The target is a bacterial peptidase M15A C-terminal domain-containing protein.

Target sequence: MTGATANLSPALMAVLTELEQRMGFELRIDSGYRDPTHNEDVGGVEGSEHTHDPADAADVFCQRSITRFRMLHHLLAMGVRRIGIGKTFVHVGVSTSHPQDVCWTYDKGK

Starting antibody Fv, with heavy (HC) and light (LC) chains each numbered sequentially: VH: EVQLVESGGGLVQPGGSLRLSCAASGFDFLVYFLHWVRQAPGKGLEWVGLIRQRTGTAIYDPKFQDRATISADNSKNTAYLQMNSLRAEDTAVYYCARNGDGYLAYWGQGTLVTVSS VL: DIQMTQSPSSLSASVGDRVTITCRASRDISIELNWYQQKPGKAPKVLIYYASTLAEGVPSRFSGSGSGTDYTLTISSLQPEDFATYYCLQDNSTPKTFGQGTKVEIK

Modelled complex:
């Protein structure tokens, strides 16, 4: 996997490594660890999984509808309990201190 | 256009070794994992393993793990299958294949390995 | 390892016939089943992935169905170019495993 892979928690790295194997291609991580200032600058919510140190979330590049379906299928099969669906990414969250069994979408940039 | 071209097949004595090549083009070689699949004459398809080219890590069907090595030369966009201690049952056409979105979408033409005295 | 049981191993059919081929997995593979067509001397060609999604360029007479452990490939009206061997592949886990194949022959 490539991109923003620095300072990801062992649990998150394990999920992403397994997802990469199931997908059959190298994942691109568009966002990983964010310090609180960076998180605020990109419009992240306070206390985001991305601001955990090490981070408990990654935004995985995903643009094609068929690829998104496969990625979601595998994440659910692996027991991931926190999934955010963006237009060009999937947020993979492994935090145990956030609400569990949730899947959300993002606003259309409004 | 995605292209996969296998080579290096031929006649080998029992107990011998052979290295097969899969030359890849038309895609980012580091991104998509490459698989080896074989087919004995008149028999079905059998998955041998895969390589993750950037890290050089390979995954094998356990039945081949002690005799097979899958590797890649990223400067040549080429994957390899090394088979050792060859037996008659290793006689097969060996295919290289690439994933699409989670399925083996692109296949080479195959290269024939014959293990015979 | 997941075992794939494909049936029948061979069948004879006429042009225009409806042909049905089945694969059963030894455990749940959650629609991660692909179908391949192979003609003599050629590499396999993907027909269907994710149990039911038709690959690009594949005629609509091919269809797939199933979930869990049981999956079916159907050819609604067999054509001369469809005489080939068909394989299922489970892509749920490694090692990837194929069914033993179904040879479709002209009657």
């Amino acid at each position: 996997m490539t991109g923003a892979t620095a300072n990801l928690s062992p649990a998150l790295m394990a999920v992403l490594t397994e997802l990469e194997q199931r997908m059959g291609f190298e994942l691109r991580i568009d966002s990983g660890y964010r310090d609180p200032t960076h998180n605020e600058d990109v419009g992240g919510v306070e206390g985001s999984e991305h601001t955990h140190d090490p981070a408990d979330a990654a935004d995985v590049f995903c643009q094609r509808s068929i690829t998104r379906f496969r990625m979601l299928h595998h994440l659910l099969a692996m027991g991931v309990r926190r999934i955010g669906i963006g237009k060009t990414f999937v947020h993979v969250g492994v935090s145990t201190s956030h609400p569990q069994d949730v899947c959300w979408t993002y606003d259309k940039g409004k | 256009e995605v292209q996969l071209v296998e080579s290096g097949g031929g006649l080998v004595q029992p107990g011998g070794s052979l290295r097969l090549s899969c030359a890849a083009s038309g895609f980012d070689f580091l991104v998509y994992f490459l698989h080896w699949v074989r087919q004995a004459p008149g028999k079905g398809l059998e998955w041998v393993g895969l390589i993750r080219q950037r890290t050089g890590t390979a995954i094998y069907d356990p039945k081949f793990q002690d005799r097979a090595t899958i590797s890649a030369d990223n400067s040549k966009n080429t994957a390899y299958l090394q088979m050792n201690s060859l037996r008659a049952e290793d006689t097969a056409v060996y295919y290289c294949a690439r994933n699409g979105d989670g399925y083996l979408a692109y296949w080479g033409q195959g290269t024939l390995v014959t293990v015979s005295s | 390892d997941i075992q794939m049981t494909q049936s029948p191993s061979s069948l004879s059919a006429s042009v225009g016939d409806r042909v049905t081929i089945t694969c059963r997995a030894s455990r749940d593979i959650s629609i991660e089943l692909n179908w391949y067509q192979q003609k003599p001397g050629k590499a396999p060609k993907v027909l269907i992935y994710y149990a039911s999604t038709l690959a690009e360029g594949v005629p609509s007479r091919f269809s797939g169905s199933g979930s869990g452990t049981d999956y079916t490939l159907t050819i609604s009206s067999l054509q001369p170019e469809d005489f080939a061997t068909y394989y299922c592949l489970q892509d749920n886990s490694t090692p990837k495993t194929f069914g033993q194949g179904t040879k479709v022959e002209i009657k």

Every structure and effect described here is a computed prediction, and none comes from a binding measurement.

The first candidate, HC L30Q/F33R/D101A, is predicted to bind far more weakly than the starting design, which remains the baseline. No reliable complex emerges. Originally, HC L30 grazes target E26, while HC F33 lies against E20, G24 and F25 and shares a backbone hydrogen bond with G24. HC D101, in CDR-H3, forms a salt bridge with target R64 and a hydrogen bond with T67. Losing the ring or the carboxylate could each be costly.

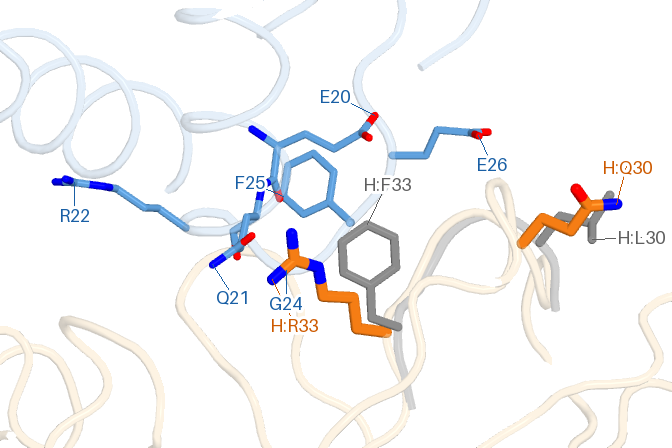
HC F33R and L30Q, laid onto the earlier pose near target E20, G24, F25 and E26, with old side chains gray, new ones orange and target residues blue. Dashes in these pictures mark polar contacts in a single prediction; the text follows the consensus of the predictions, so the two can differ.

With HC F33H and LC E32H, predicted affinity decreases sharply, and again the model cannot place the antibody with confidence. Histidine keeps a ring at HC 33, but a smaller, more polar one. At LC 32, in CDR-L1, it replaces a glutamate that pairs with target R70 and hydrogen-bonds to H73 and H74. Both candidates so far replace HC F33, which hints that the phenyl ring matters.

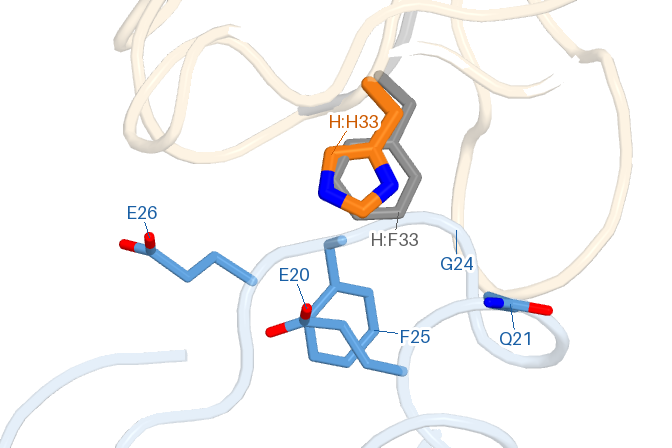
HC F33H beside target E20, G24, F25 and E26.

Combining HC Y32I/I59V with LC Y50R leaves predicted binding essentially unchanged, so the baseline stays. The smaller HC side chains loosen their contacts, with target F25 at position 32 and Q21 at position 59. LC R50 rests against target R70 as the tyrosine did, despite their shared positive charge. These positions seem tolerant, unless opposing effects cancel.

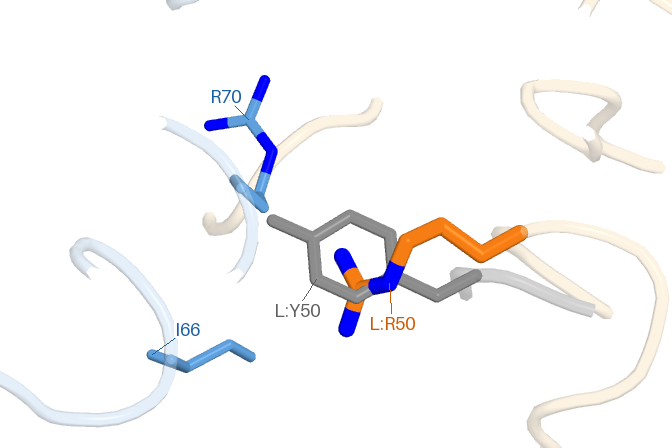
LC Y50R with target I66 and R70.

Next, HC I59N/N99L with LC E32H underperforms in silico and is dropped. HC N59 only brushes target Q21, and HC L99 gives up the asparagine's close fit against G24. LC H32 still lies along target H73 and H74, but loses the R70 salt bridge and the H74 hydrogen bond. Since valine also loosens the Q21 contact with no net penalty, the other two substitutions are likelier causes.

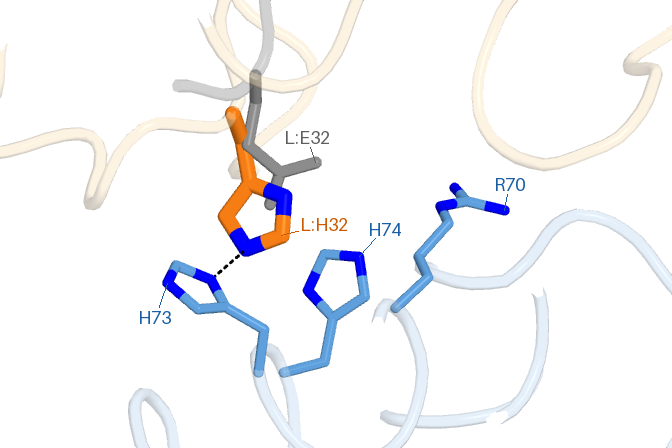
LC E32H among target R70, H73 and H74.

Predicted affinity holds about level with HC Y32I/D101E and LC T94K, and the baseline is retained. HC E101 preserves the bonds to target R64 and T67 while reaching I66 and R70, so a longer acid appears acceptable here. HC I32 again sits loosely by target F25, and LC K94, like the threonine, scarcely meets Q21.

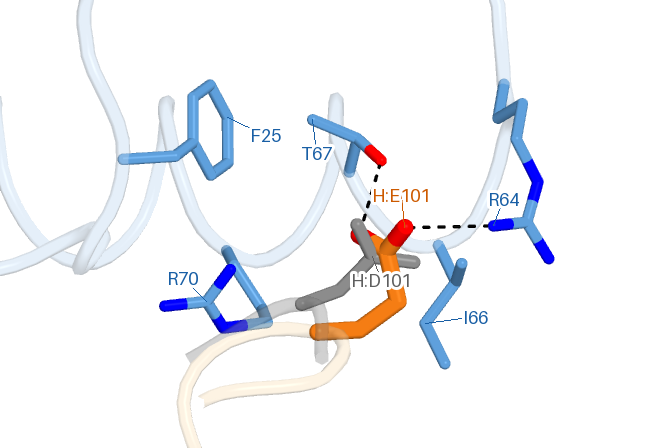
HC D101E with target R64, I66, T67 and R70.

HC Y32F/G102R together with LC Y50K is expected to reduce affinity greatly, and yields no dependable binding arrangement. HC 32 and LC 50 have already accepted comparable or bigger changes, so suspicion falls on HC G102. Its backbone hydrogen-bonds to that of target M23, a close approach that may leave no room for arginine.

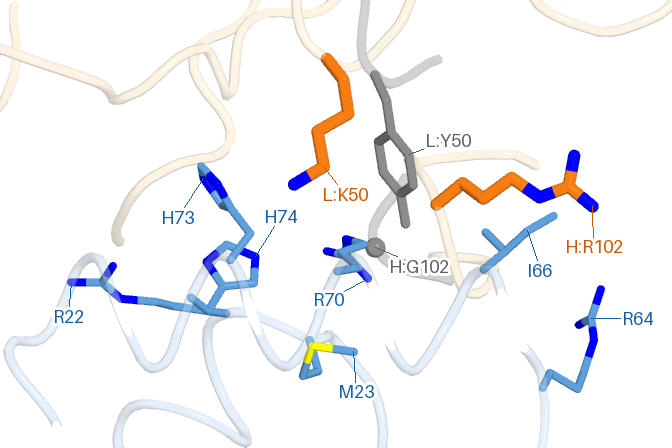
LC Y50K and HC G102R near target M23, R64, R70 and H73.

LC S30N/N92R is predicted to bind more tightly and becomes the baseline. The contacts do not readily explain why. LC N30 trades a backbone hydrogen bond with target H73 for glancing contact with H73 and A77. In CDR-L3, position 92 previously had no lasting contact and now puts a positive charge near target R22. Elsewhere, HC D101 settles against target T67, while LC E32 loses its hydrogen bond to H74.

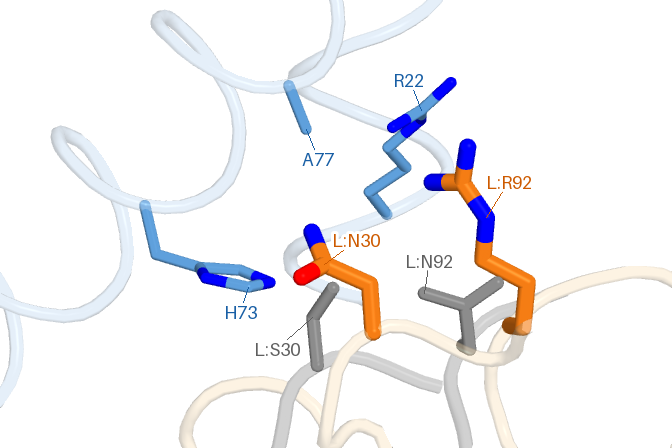
LC S30N and N92R with target R22, H73 and A77.

Predicted binding is strongly reduced by HC N99D with LC R92G, which is not kept. HC D99 still lies against target G24, but brings a charge to a snug site with no evident partner. LC G92 relieves the repulsion with target R22 yet hardly reaches it. HC R52 also loses a hydrogen bond to target Q21, and the contacts gained by HC I59 and LC E32 apparently do not compensate.

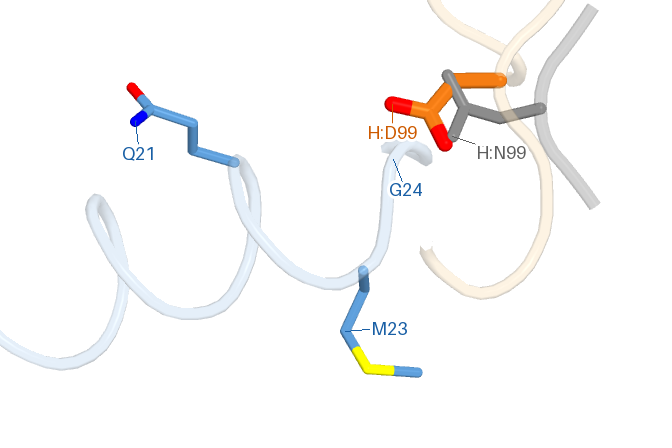
HC N99D beside target Q21, M23 and G24.

For LC N30L/I31L, predicted affinity decreases, and the baseline stands. LC L30 recovers the backbone hydrogen bond to target H73, but LC L31 loses the isoleucine's contact with that histidine. The two side chains are isomers, so branching near the backbone may be what suits position 31.

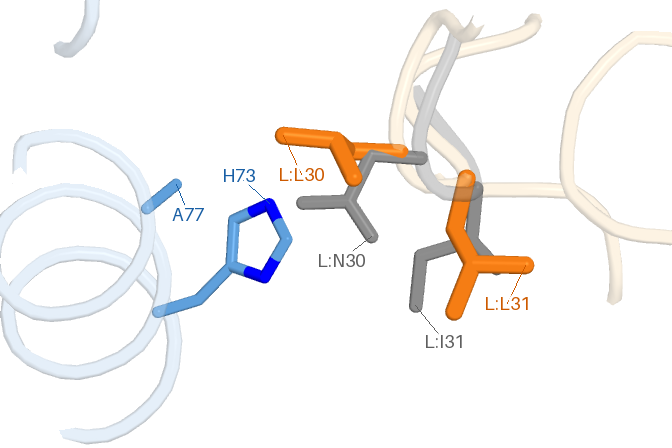
LC N30L and I31L with target H73 and A77.

The single substitution HC L30T outperforms the baseline in silico and is carried forward. Both leucine and threonine only skim target E26, so the benefit is probably indirect, perhaps from a small polar residue suiting the edge of CDR-H1. Nearby, HC R52 takes over the salt bridge to target E26 from HC R54 and releases Q21.

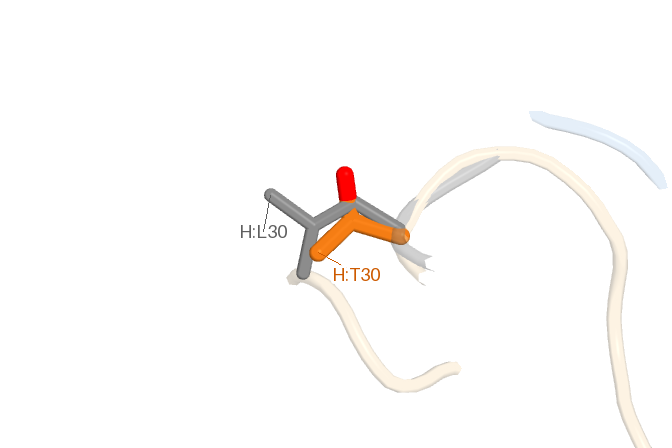
HC L30T, with no target residue close enough to be drawn.

Pairing HC G100E with LC N30E is expected to reduce affinity substantially, and neither is adopted. HC 100, formerly just within reach of target M23 and F25, gains a salt bridge to R64. Although some other contacts form too, HC G102 loses its backbone bond to target M23 and HC F33 leaves E20. LC E30 stays loosely beside target H73 and A77, without a charged partner.

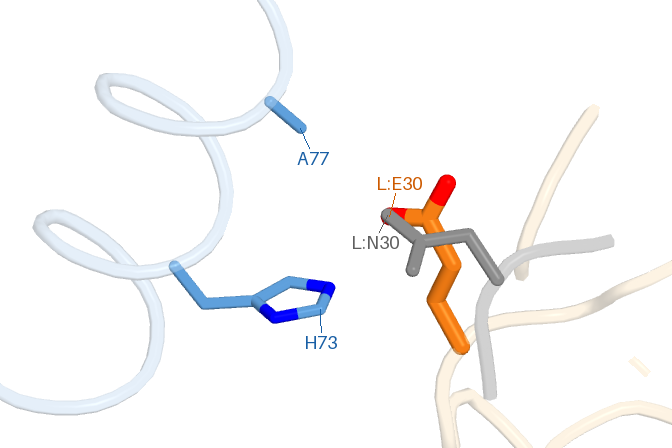
LC N30E near target H73 and A77.

On its own, HC G100E is also predicted to bind more weakly than the baseline, though by less. The bridge to target R64 forms again, and HC N99 gains hydrogen bonds to the M23 and G24 backbone, but the bond between HC G102 and target M23 again disappears. Glycine probably permits a loop shape worth more than the added ion pair. The milder loss suggests that LC N30E adds to the previous candidate's penalty.

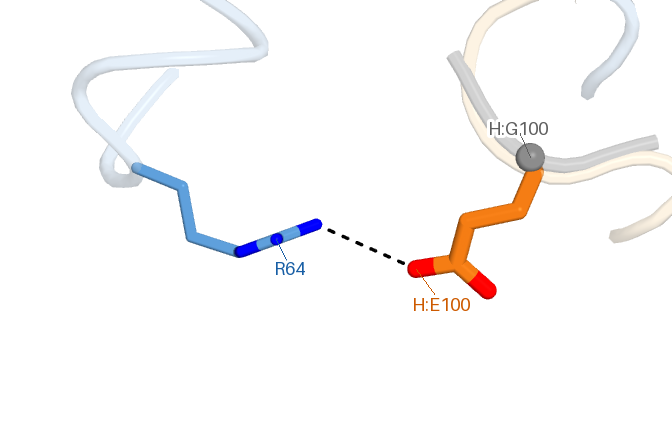
HC G100E with target R64.

LC T94N makes no appreciable difference to predicted binding and is set aside. The threonine has no persistent target contact in this baseline, and asparagine merely grazes target Q21. As with the earlier lysine, the position seems permissive.

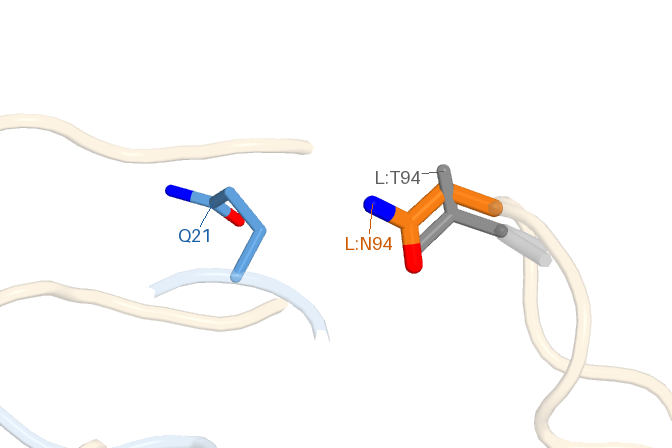
LC T94N next to target Q21.

Predicted affinity falls steeply with HC D101H and LC Y49Q/R92D, so the baseline is unaltered. HC H101 hydrogen-bonds to target R64 and T67 but lacks the salt bridge, and neighbouring HC G102 loses its bond to M23. The framework residue LC 49 remains marginal beside target I66. LC D92 might seem a natural partner for target R22, yet makes no sustained contact, perhaps because it is too short.

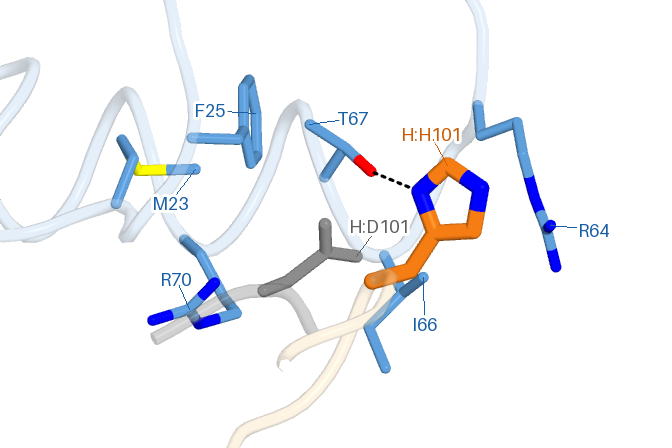
HC D101H among target M23, R64, T67 and R70.

LC N30E/E32P/D91T is expected to enhance affinity and becomes the new baseline. This time LC E30 forms a salt bridge with target R22 and a backbone hydrogen bond with H73. LC P32 eases away from target H74, and LC T91 comes lightly against Q21 and R22. LC R92 now pairs with target E18, while HC R54 regains E26 and bonds to the M1 backbone. Removing two acids and stiffening CDR-L1 may let the new glutamate find its partner, though no substitution can be credited alone.

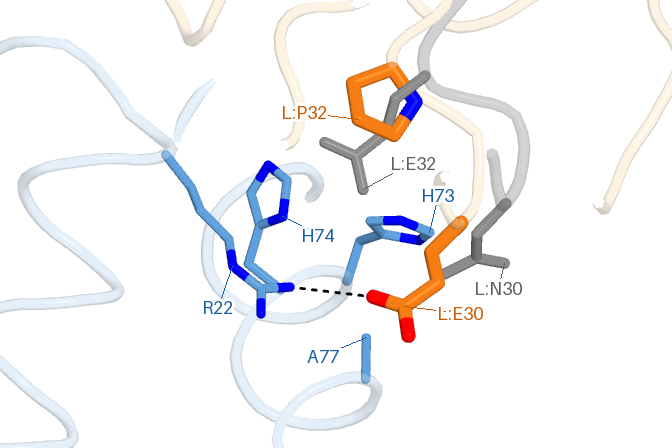
LC N30E and E32P with target R22, H73, H74 and A77.

HC Y32N/N99A/D101E underperforms in silico and is discarded. HC N32 has little of the tyrosine's contact with target F25, while HC A99 stays against G24. HC E101 keeps its hydrogen bond to target T67 but, unlike in its earlier appearance, misses the R64 salt bridge, a plausible source of the loss. HC R52 and R54 also shed contacts with target E20, M1 and T2.

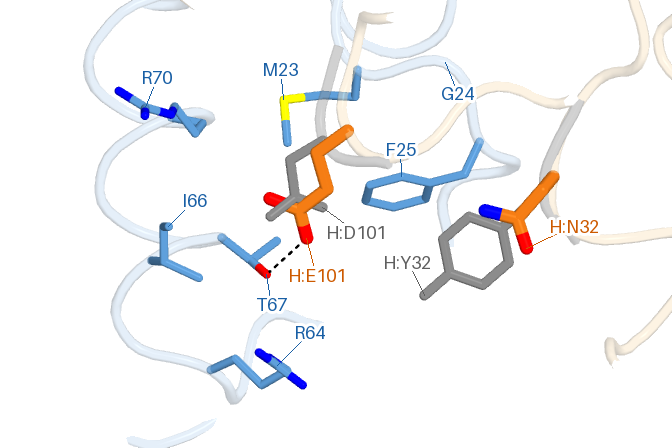
HC D101E and Y32N with target G24, F25, R64 and T67.

With HC Y32V and LC R92W, predicted binding is greatly reduced, and no trustworthy complex is obtained. In the baseline, which stays, LC R92 bridges to target E18, lies along R22 and makes a backbone hydrogen bond with Q21. Tryptophan is bulky and cannot form that ion pair. Because the valine-like isoleucine is tolerated at HC 32, the LC substitution is the likelier cause.

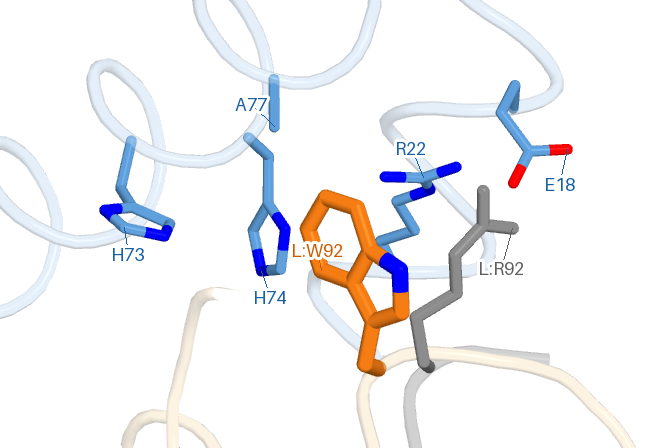
LC R92W near target E18, R22 and H74.

HC T30P with LC E30D/R92Y is predicted to bind much more weakly and is not retained. HC 30 remains at the fringe of target E26. The shorter LC D30 keeps the backbone bond to target H73 but loses the R22 salt bridge. LC Y92 preserves the contacts with target Q21 and R22 but loses the E18 bridge. Together with contacts lost by HC R52 and R54, these missing ion pairs probably account for the drop.

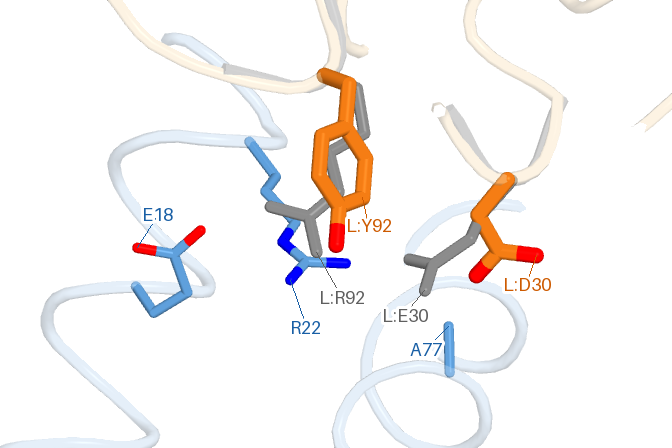
LC R92Y and E30D with target E18, R22 and A77.

The best design overall carries HC L30T and LC S30E/E32P/D91T/N92R. It has a confidently modelled interface and is predicted to bind far more tightly than the starting antibody.

Final sequences: VH: EVQLVESGGGLVQPGGSLRLSCAASGFDFTVYFLHWVRQAPGKGLEWVGLIRQRTGTAIYDPKFQDRATISADNSKNTAYLQMNSLRAEDTAVYYCARNGDGYLAYWGQGTLVTVSS VL: DIQMTQSPSSLSASVGDRVTITCRASRDIEIPLNWYQQKPGKAPKVLIYYASTLAEGVPSRFSGSGSGTDYTLTISSLQPEDFATYYCLQTRSTPKTFGQGTKVEIK

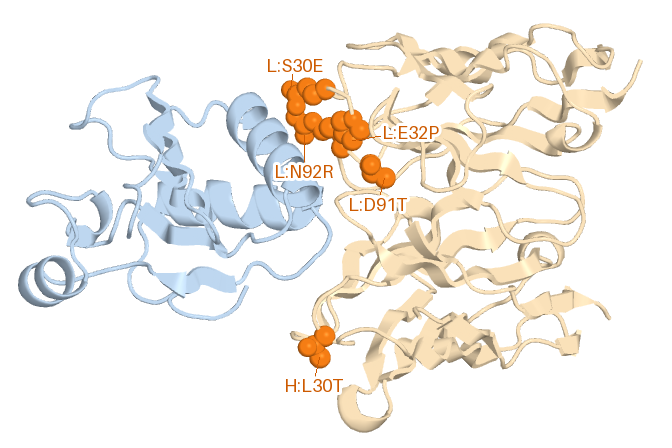
The final complex, with the target pale blue, the antibody pale orange and side chains that differ from the start as orange spheres.

Against this target, the predictions favor a close fit to the backbone from M23 to E26, which hydrogen-bonds with the backbones of HC V31, F33 and G102. That fit appears to need phenylalanine at HC 33 and glycines at HC 100 and 102. Asparagine is the safest choice at HC 99, and threonine is preferred to leucine at HC 30.

Around this core, the predictions favor well-placed complementary charges: aspartate at HC 101 for target R64, glutamate at LC 30 for R22, and arginine at LC 92 for E18. The LC ion pairs appear only once LC P32 and T91 are present. HC R52 and R54, never varied, meet target E20 and E26, and isoleucine at LC 31 seems to suit target H73. HC 32, HC 59, LC 50 and LC 94 allow some latitude.

The changes to avoid are those that accompany weaker predicted binding: replacing the HC F33 ring, enlarging the CDR-H3 glycines, removing the acid at HC 101, or swapping LC R92 for glycine, aspartate or an aromatic residue. A new salt bridge is unlikely to help if it costs the backbone hydrogen bond to target M23.